Interviewer: The target is a eukaryotic molybdopterin synthase sulfur carrier subunit: MQIKVLYFAKSREVAGVNEQTFELGDGAHTEDLLAQIIAAHPALDSVMKTCVFALNQEYVRPQDKEALKDGDEVAIIPPLSGG

The starting design is a 93-residue minibinder: GSISIEDIENIDEMSEEEMIEFFFQVTGRPVELYRKVKKTKDKKEKEKLLEELKELQAILTKLAKRLKDHYDYYSLAKYQRKILEKLIKKVEQ

Structure prediction before any mutation:
Amino acid sequence: MQIKVLYFAKSREVAGVNEQTFELGDGAHTEDLLAQIIAAHPALDSVMKTCVFALNQEYVRPQDKEALKDGDEVAIIPPLSGG
Amino acid sequence: GSISIEDIENIDEMSEEEMIEFFFQVTGRPVELYRKVKKTKDKKEKEKLLEELKELQAILTKLAKRLKDHYDYYSLAKYQRKILEKLIKKVEQ
């Protein structure tokens, strides 16, 4: 299946691209995608610890193990900051 | 930490540096409010959260316009505004 990842702010800066398509096996979920993102961009490992996913514009955590489907979009949202 | 109409009006008077600092203060609020809405069963509390969502969406709209030359702030504000728009419509149904 193909998943489109959108990078924002620090994650975009570290990844060096605005978006990237990942190929995953059938039955993959958000934790599998996180592992592939870090494999492609090892410098994102620390950044991703505090980021949130937006799976098709719904906030989820990678740890929620949400199932992925072909053509899904996942945005990397920077951490809850400030106060 | 609620966001108000005065915060929206103050954006017009902020310097660029002040706007960027304000952006960092509010950038985590969409996720916080989204999670509160998903947890809340009480109708009165949801209506209160709906007001906060609309105010936050207005702030993100204004910040995106004022920061349009700063790609990372602009793109993130626009994207999160769209998430809030979908949530607001669902709550209002």
């Amino acid at each position: 299946m193909q998943i489109k990842v959108l990078y924002f702010a620090k994650s975009r800066e570290v990844a060096g691209v605005n978006e990237q398509t990942f190929e995953l096996g059938d039955g993959a979920h958000t934790e599998d995608l996180l592992a592939q993102i870090i494999a492609a961009h090892p410098a994102l490992d620390s950044v991703m610890k505090t980021c949130v996913f937006a799976l098709n514009q719904e906030y989820v955590r990678p740890q929620d193990k949400e199932a992925l489907k072909d053509g899904d979009e996942v945005a990397i949202i920077p951490p809850l900051s400030g106060g | 930490g609620s966001i108000s109409i005065e915060d929206i009006e103050n954006i017009d008077e902020m310097s660029e540096e002040e706007m960027i600092e304000f952006f960092f203060q509010v950038t985590g609020r969409p996720v916080e409010l989204y999670r509160k809405v998903k947890k809340t069963k009480d109708k009165k509390e949801k209506e209160k959260l709906l007001e906060e969502l609309k105010e936050l969406q207005a702030i993100l709209t204004k910040l995106a316009k004022r920061l349009k030359d700063h790609y990372d702030y602009y793109s993130l504000a626009k994207y999160q505004r769209k998430i809030l728009e979908k949530l607001i419509k669902k709550v209002e149904q």

Where do they meet?

Designer: The structures and binding outcomes here are all computed predictions, not measurements. The target offers nonpolar surface at Phe8, Ala9, Ile77, Pro78 and Leu80, along with Arg12 on a helix and a more polar stretch comprising Gln57, Glu58 and Tyr59.

The binder's fourth helix makes most of the contact. Its Ser75, Leu76 and Tyr79 gather around target Phe8, its Asp72 pairs with target Arg12, and its Gln80 and Ile83 meet target Tyr59. The second helix also rests against that tyrosine, through Pro30, Val31 and Tyr34.

Interviewer: The first round gives the binder methionine in place of Pro30, histidine in place of Gln80 and valine in place of Ile83. Is it predicted to bind more strongly?

Designer: Yes, it appears to, and all three mutations are kept. His80 preserves the hydrogen bond to target Tyr59 and adds packing against that ring and target Ile77. Val83 still meets target Gln57 and Tyr59, while Met30 loses the proline's contact. A ring that both packs and hydrogen bonds may suit this spot, but no single mutation can be credited.

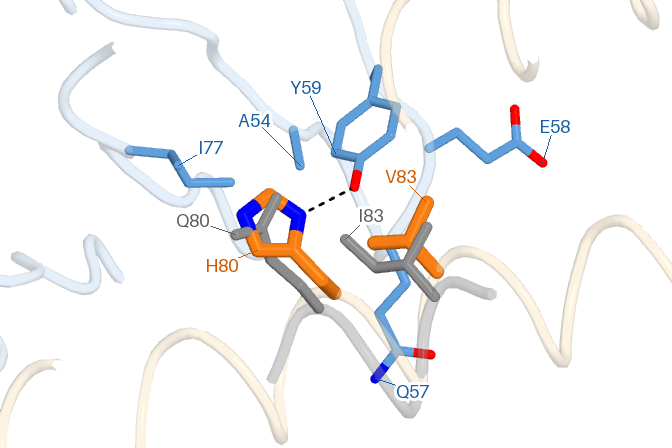
Valine in place of Ile83 and histidine in place of Gln80, with old side chains gray, new ones orange, and target residues including Gln57, Tyr59 and Ile77 blue. Throughout, dashed lines are the polar contacts of just the one model drawn; a bond that most other predictions lack is treated as absent in the text.

Interviewer: Is phenylalanine in place of Tyr34, with asparagine in place of Tyr79 and glutamate in place of Lys90, an improvement or a regression?

Designer: A large predicted regression. Binder Tyr79 spreads across target Leu6, Phe8, Ala54, Gln57, Ala75 and Ile77, whereas asparagine only grazes that patch. Glu90 turns a salt bridge with target Glu58 into a meeting of like charges, and Phe34 stays against target Tyr59. Lost nonpolar packing is a plausible cause.

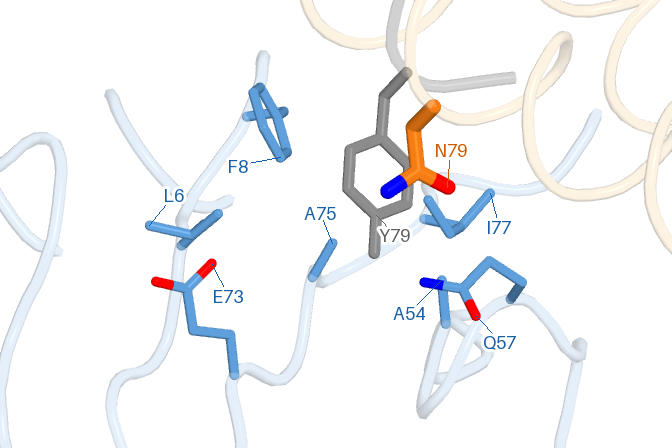
Asparagine in place of Tyr79, near target Phe8, Ala54, Ala75 and Ile77.

Interviewer: Can glycine in place of Ser75 out-bind the best design so far?

Designer: No, it ties in the prediction, and ties are not carried forward. Glycine gives up most of the serine's contact with target Phe8, suggesting that this contact contributes little.

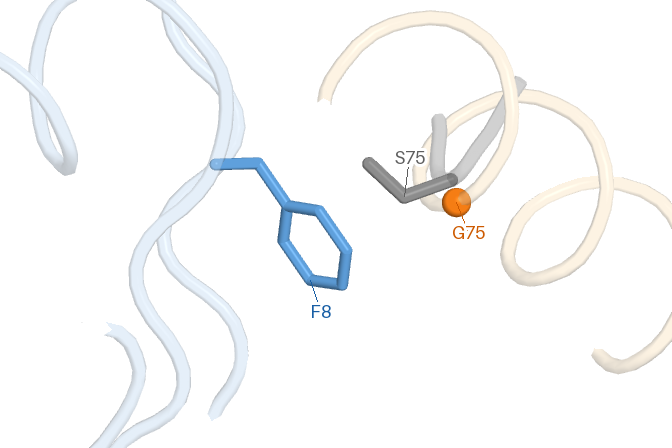
Glycine in place of Ser75, beside target Phe8.

Interviewer: Does threonine in place of Ser75 reduce the hold on the target?

Designer: No, the modelled hold is unaffected. Threonine lies against target Phe8 as serine does, and its extra methyl group finds no new partner.

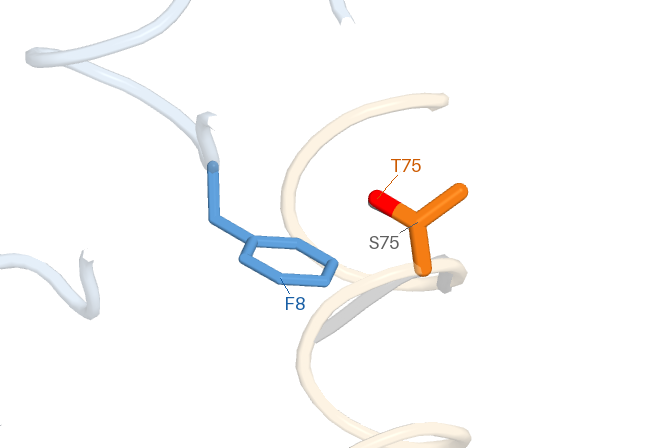
Threonine in place of Ser75, beside target Phe8.

Interviewer: Is the variant with alanine in place of Lys86 predicted to bind more strongly?

Designer: No, it appears to bind more weakly. From the fourth helix, Lys86 forms a salt bridge with target Glu58, hydrogen bonds to the backbone of target Asn56 and lies along target Gln57. Alanine has neither the reach nor the charge for this, which probably explains the loss.

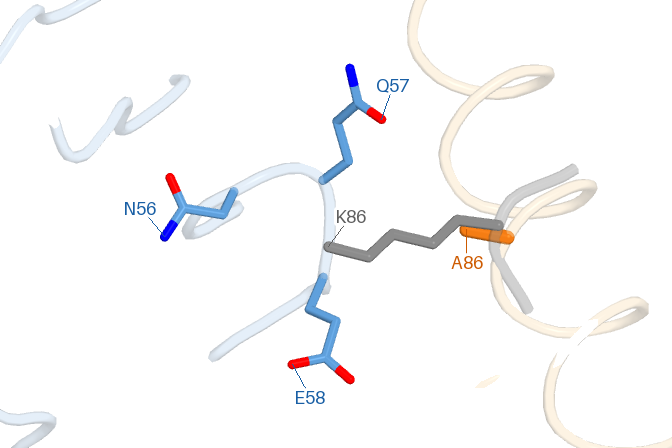
Alanine in place of Lys86, with target Asn56, Gln57 and Glu58.

Interviewer: Take tryptophan in place of Gln25, glutamine in place of Arg35 and leucine in place of Asp72. Improvement or regression?

Designer: A predicted regression. Leu72 still touches target Ala9 but cannot replace the salt bridge to target Arg12. On the second helix, Gln35 loses the arginine's contact with target Arg61, and position 25 has no lasting partner before or after. The missing charge pair may matter, though it is not isolated.

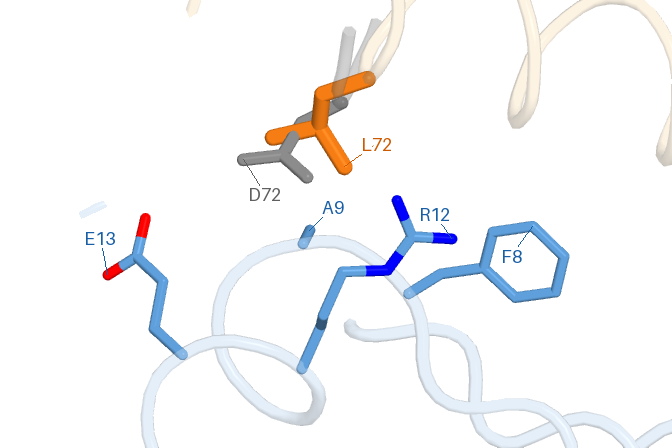
Leucine in place of Asp72, near target Ala9, Arg12 and Glu13.

Interviewer: Can isoleucine in place of Leu76 beat the best design so far?

Designer: No, the prediction is a tie. Isoleucine stays on target Phe8 and also reaches target Ile77, but contacts elsewhere slip, including binder Tyr71 against target Arg12. The changes may offset each other.

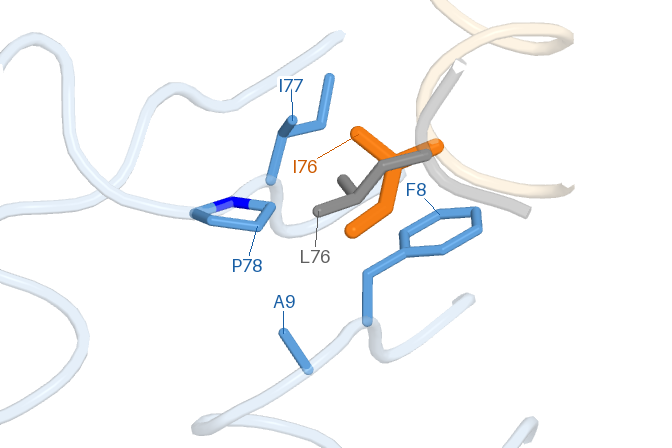
Isoleucine in place of Leu76, near target Phe8 and Ile77.

Interviewer: Does the hold weaken with glutamate in place of Leu76, alanine in place of Lys82 and glutamate in place of Lys90?

Designer: No, it is expected to stay about the same. Glu76 still rests on target Phe8, perhaps through its methylene groups, and position 82 only brushes target Gln57 either way. Glu90 again sacrifices the salt bridge with target Glu58, which hints that it is not the main trouble in the second round.

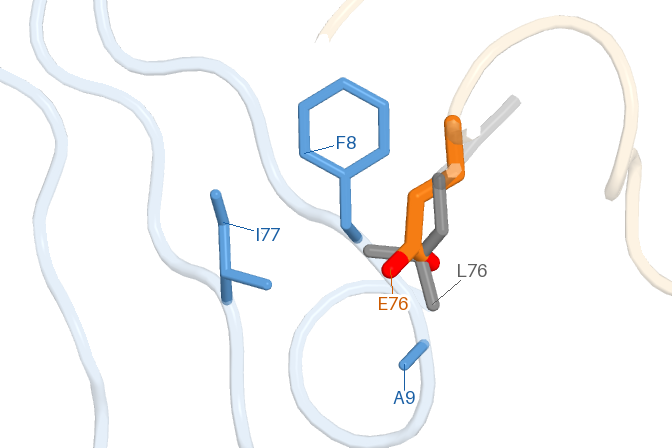
Glutamate in place of Leu76, with target Phe8, Ala9 and Ile77.

Interviewer: With arginine in place of Tyr34, methionine in place of Ser75 and leucine in place of His80, is stronger binding predicted?

Designer: No, it appears far weaker. Arg34 and Met75 keep their respective target partners, Tyr59 and Phe8. The new leucine touches target Ile77 but loses both the hydrogen bond and the packing with target Tyr59. Binder Lys38 and Lys86 also lose their salt bridges to target Glu58, so several polar losses may contribute.

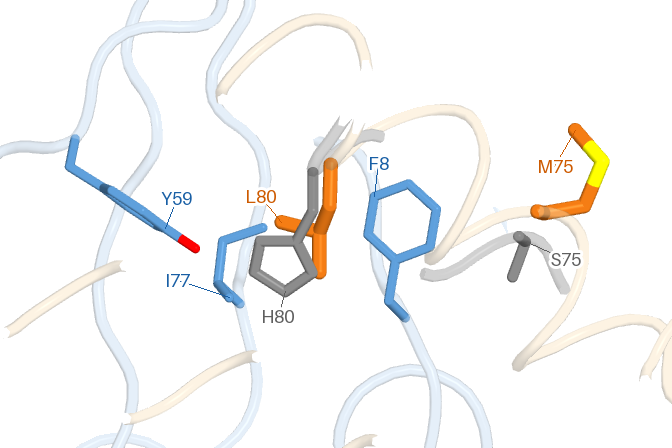
Leucine in place of His80 and methionine in place of Ser75, with target Phe8, Tyr59 and Ile77.

Interviewer: Is isoleucine in place of Tyr79 an improvement or a regression?

Designer: A predicted improvement, and this becomes the best design so far. The contacts do not readily explain it: isoleucine keeps only target Phe8 from the tyrosine's broad footprint and drops a hydrogen bond to the backbone of target Gln57. Binder Tyr71 and Asp72 now reach Phe8 too, so a compact nonpolar residue may let the helix settle around that ring.

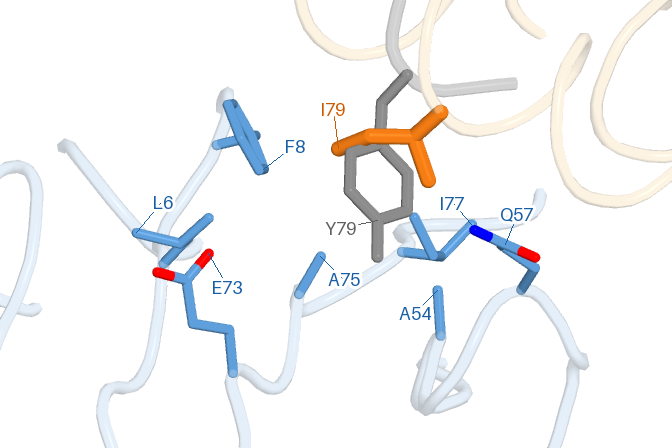
Isoleucine in place of Tyr79, near target Phe8, Gln57 and Ile77.

Interviewer: Can phenylalanine in place of Gln25, tryptophan in place of Tyr34 and methionine in place of Val83 out-bind that design?

Designer: No, the variant is predicted to fall short. Each larger side chain gains contact: Phe25 with target Leu80 and Gly83, Trp34 with target Glu58, and Met83 with target Ala54. However, binder Lys86 stops packing against Glu58, and binder Arg35 against target Arg61. The added bulk may disturb the surrounding fit.

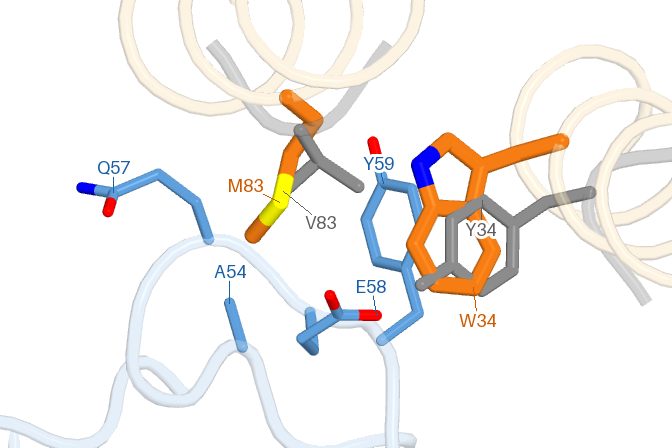
Methionine in place of Val83 and tryptophan in place of Tyr34, with target Ala54, Gln57, Glu58 and Tyr59.

Interviewer: Does alanine in place of Val31 reduce the hold?

Designer: Yes, the computed hold is reduced. Valine sits against target Tyr59, while alanine meets target Leu80 instead. Binder Met30 picks up contact with the tyrosine, but apparently cannot make up for the branched side chain.

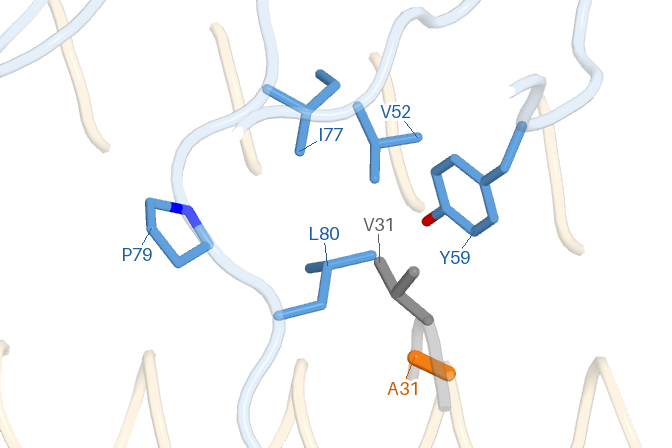
Alanine in place of Val31, near target Tyr59 and Leu80.

Interviewer: Is stronger binding predicted for asparagine in place of Gln25, alanine in place of Val31 and tyrosine in place of His80?

Designer: No, it appears much weaker. Ala31 again leaves target Tyr59, and Asn25 loses a faint contact with the target's tail. Tyr80 lies against target Tyr59, Ile77 and Leu80 but lacks the histidine's hydrogen bond. The drop exceeds that for Ala31 alone, possibly because of that missing bond.

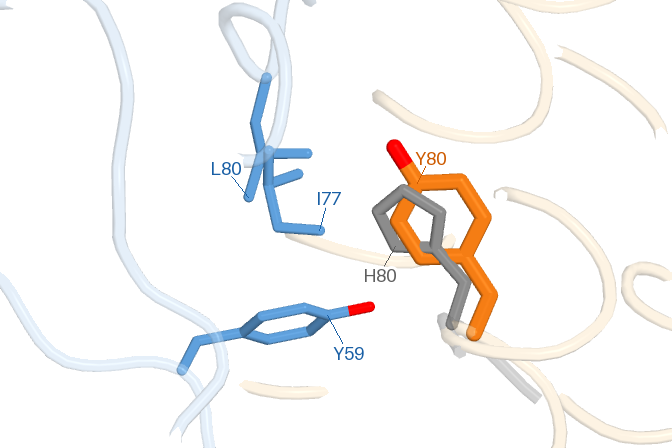
Tyrosine in place of His80, with target Tyr59, Ile77 and Leu80.

Interviewer: Now valine in place of Phe24, tryptophan in place of Val31 and phenylalanine in place of Leu76. Improvement or regression?

Designer: A large regression in predicted binding. On the second helix, Val24 loses contact with target Pro78. Trp31 adds target Leu80 to the valine's contact, and Phe76 adds target Ala9 and Ile77 to the leucine's. These rings may be too large for the helices to seat well, though their effects cannot be separated.

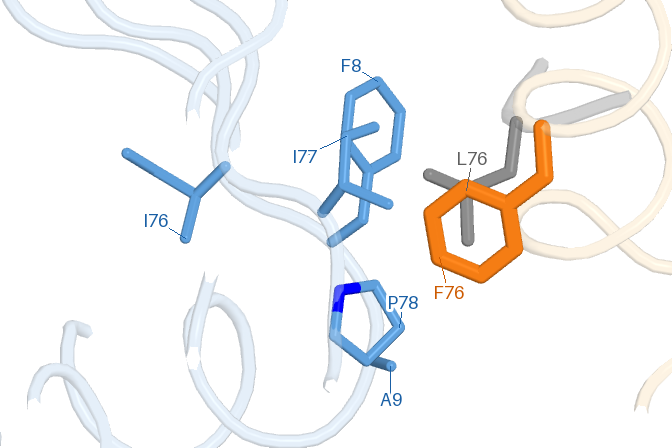
Phenylalanine in place of Leu76, near target Phe8, Ala9, Ile77 and Pro78.

Interviewer: Can serine in place of Gly28, glutamine in place of Tyr34 and phenylalanine in place of Tyr71 out-bind the best design so far?

Designer: No, the prediction falls far short. Binder Tyr71, on the fourth helix, touches target Phe8, Arg12 and Asn18, and phenylalanine keeps none of them. Ser28 skims target Leu80 as glycine does, and Gln34 remains on target Tyr59. The hydroxyl of Tyr71 may suit its polar neighbours, but the other mutations could share the blame.

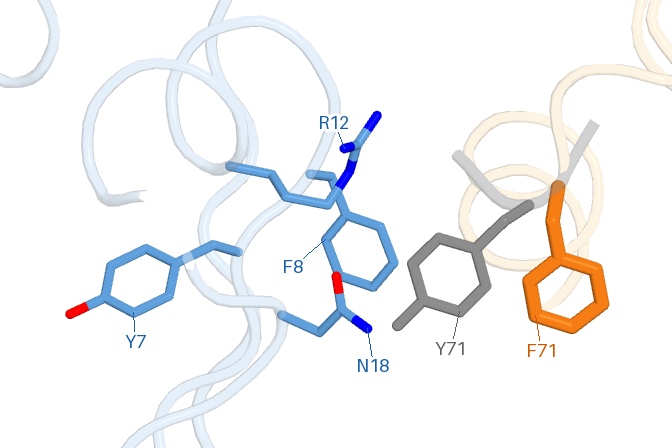
Phenylalanine in place of Tyr71, near target Phe8, Arg12 and Asn18.

Interviewer: Does tyrosine in place of Phe24 loosen the hold?

Designer: No, the predicted hold is much the same. Either ring rests on target Pro78, and the hydroxyl adds no new interaction.

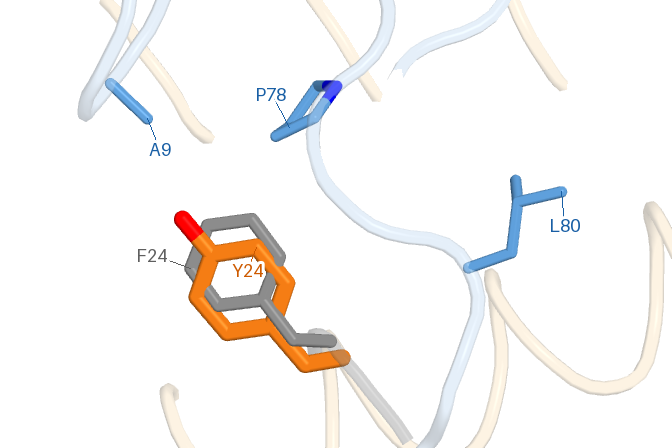
Tyrosine in place of Phe24, with target Ala9, Pro78 and Leu80.

Interviewer: With methionine in place of Arg35, proline in place of Lys82 and asparagine in place of Val83, is binding predicted to strengthen?

Designer: No, it appears far weaker, although the contacts change little. Met35 trades target Arg61 for Tyr59, Pro82 meets target Gln57, and Asn83 keeps the valine's partners. Proline lacks the backbone hydrogen that a helix needs, and asparagine puts a polar group at a packing position, so either could be responsible.

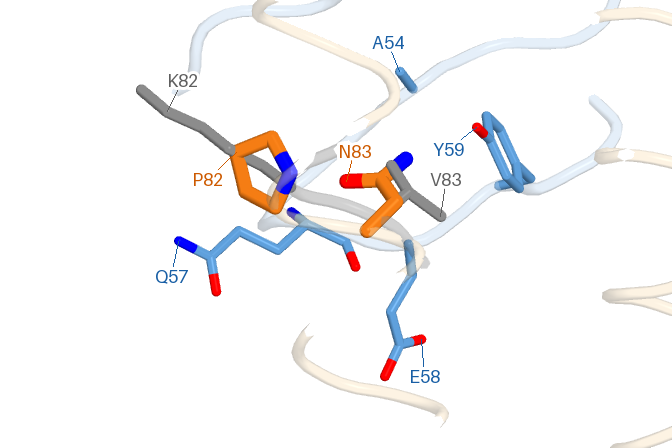
Asparagine in place of Val83 and proline in place of Lys82, near target Gln57, Glu58 and Tyr59.

Interviewer: Is asparagine in place of Phe24 an improvement or a regression?

Designer: Neither; it is predicted to perform on par. Packing against target Pro78 gives way to a backbone hydrogen bond with target Ser81, so the aromatic ring seems dispensable.

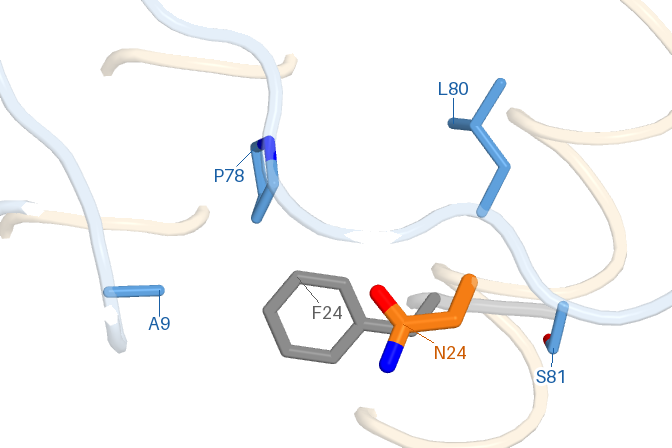
Asparagine in place of Phe24, near target Pro78 and Ser81.

Interviewer: Can serine in place of Val83 out-bind the best design so far?

Designer: No, it is predicted to fall far short. Serine gains a hydrogen bond to the backbone of target Gln57 but no longer lies against target Glu58, and binder Lys86 loses its salt bridge to that glutamate. Valine probably supplies nonpolar packing while helping to keep the charge pair aligned.

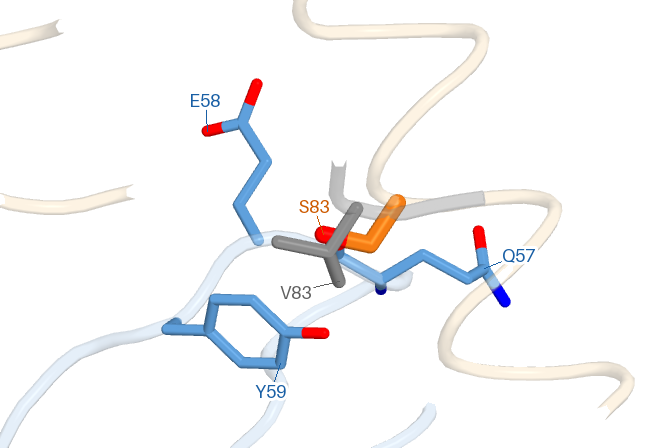
Serine in place of Val83, with target Gln57, Glu58 and Tyr59.

Interviewer: Which design comes out best overall?

Designer: The one from the tenth round, with methionine in place of Pro30, isoleucine in place of Tyr79, histidine in place of Gln80 and valine in place of Ile83. It is predicted to bind better than the start, and its interface is modelled with confidence.

Its sequence is: GSISIEDIENIDEMSEEEMIEFFFQVTGRMVELYRKVKKTKDKKEKEKLLEELKELQAILTKLAKRLKDHYDYYSLAKIHRKVLEKLIKKVEQ

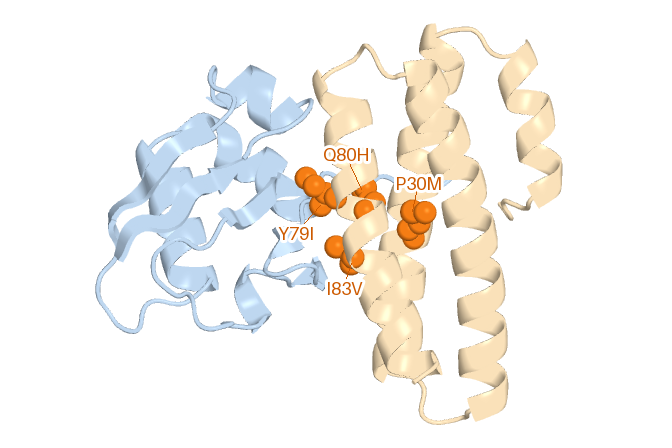
The whole final complex, with the target pale blue, the binder pale orange and the side chains that differ from the start as orange spheres.

Interviewer: What does this target want from a binder?

Designer: The predictions favor compact nonpolar side chains around target Phe8 and Tyr59, flanked by matching polar groups. Single mutations give the clearest evidence: on the binder, isoleucine is preferred to tyrosine at 79, valine to alanine at 31, and valine to serine at 83. Position 86 does better with lysine, long and positive enough to pair with target Glu58, than with alanine.

Combined mutations suggest, less firmly, keeping binder His80 for its hydrogen bond to target Tyr59, binder Tyr34 against the same ring, and binder Tyr71 and Asp72 beside target Arg12. Binder positions 24 and 75 accept some variety, as does 76 with isoleucine or glutamate, and the salt bridge from 90 seems optional.

The predictions argue against trimming the valines and, more tentatively, against a small polar residue at 79, proline within the fourth helix, or several bulky additions at once. Touching more of this target does not reliably improve predicted binding; the fit around its Phe8 and Tyr59 appears to matter more.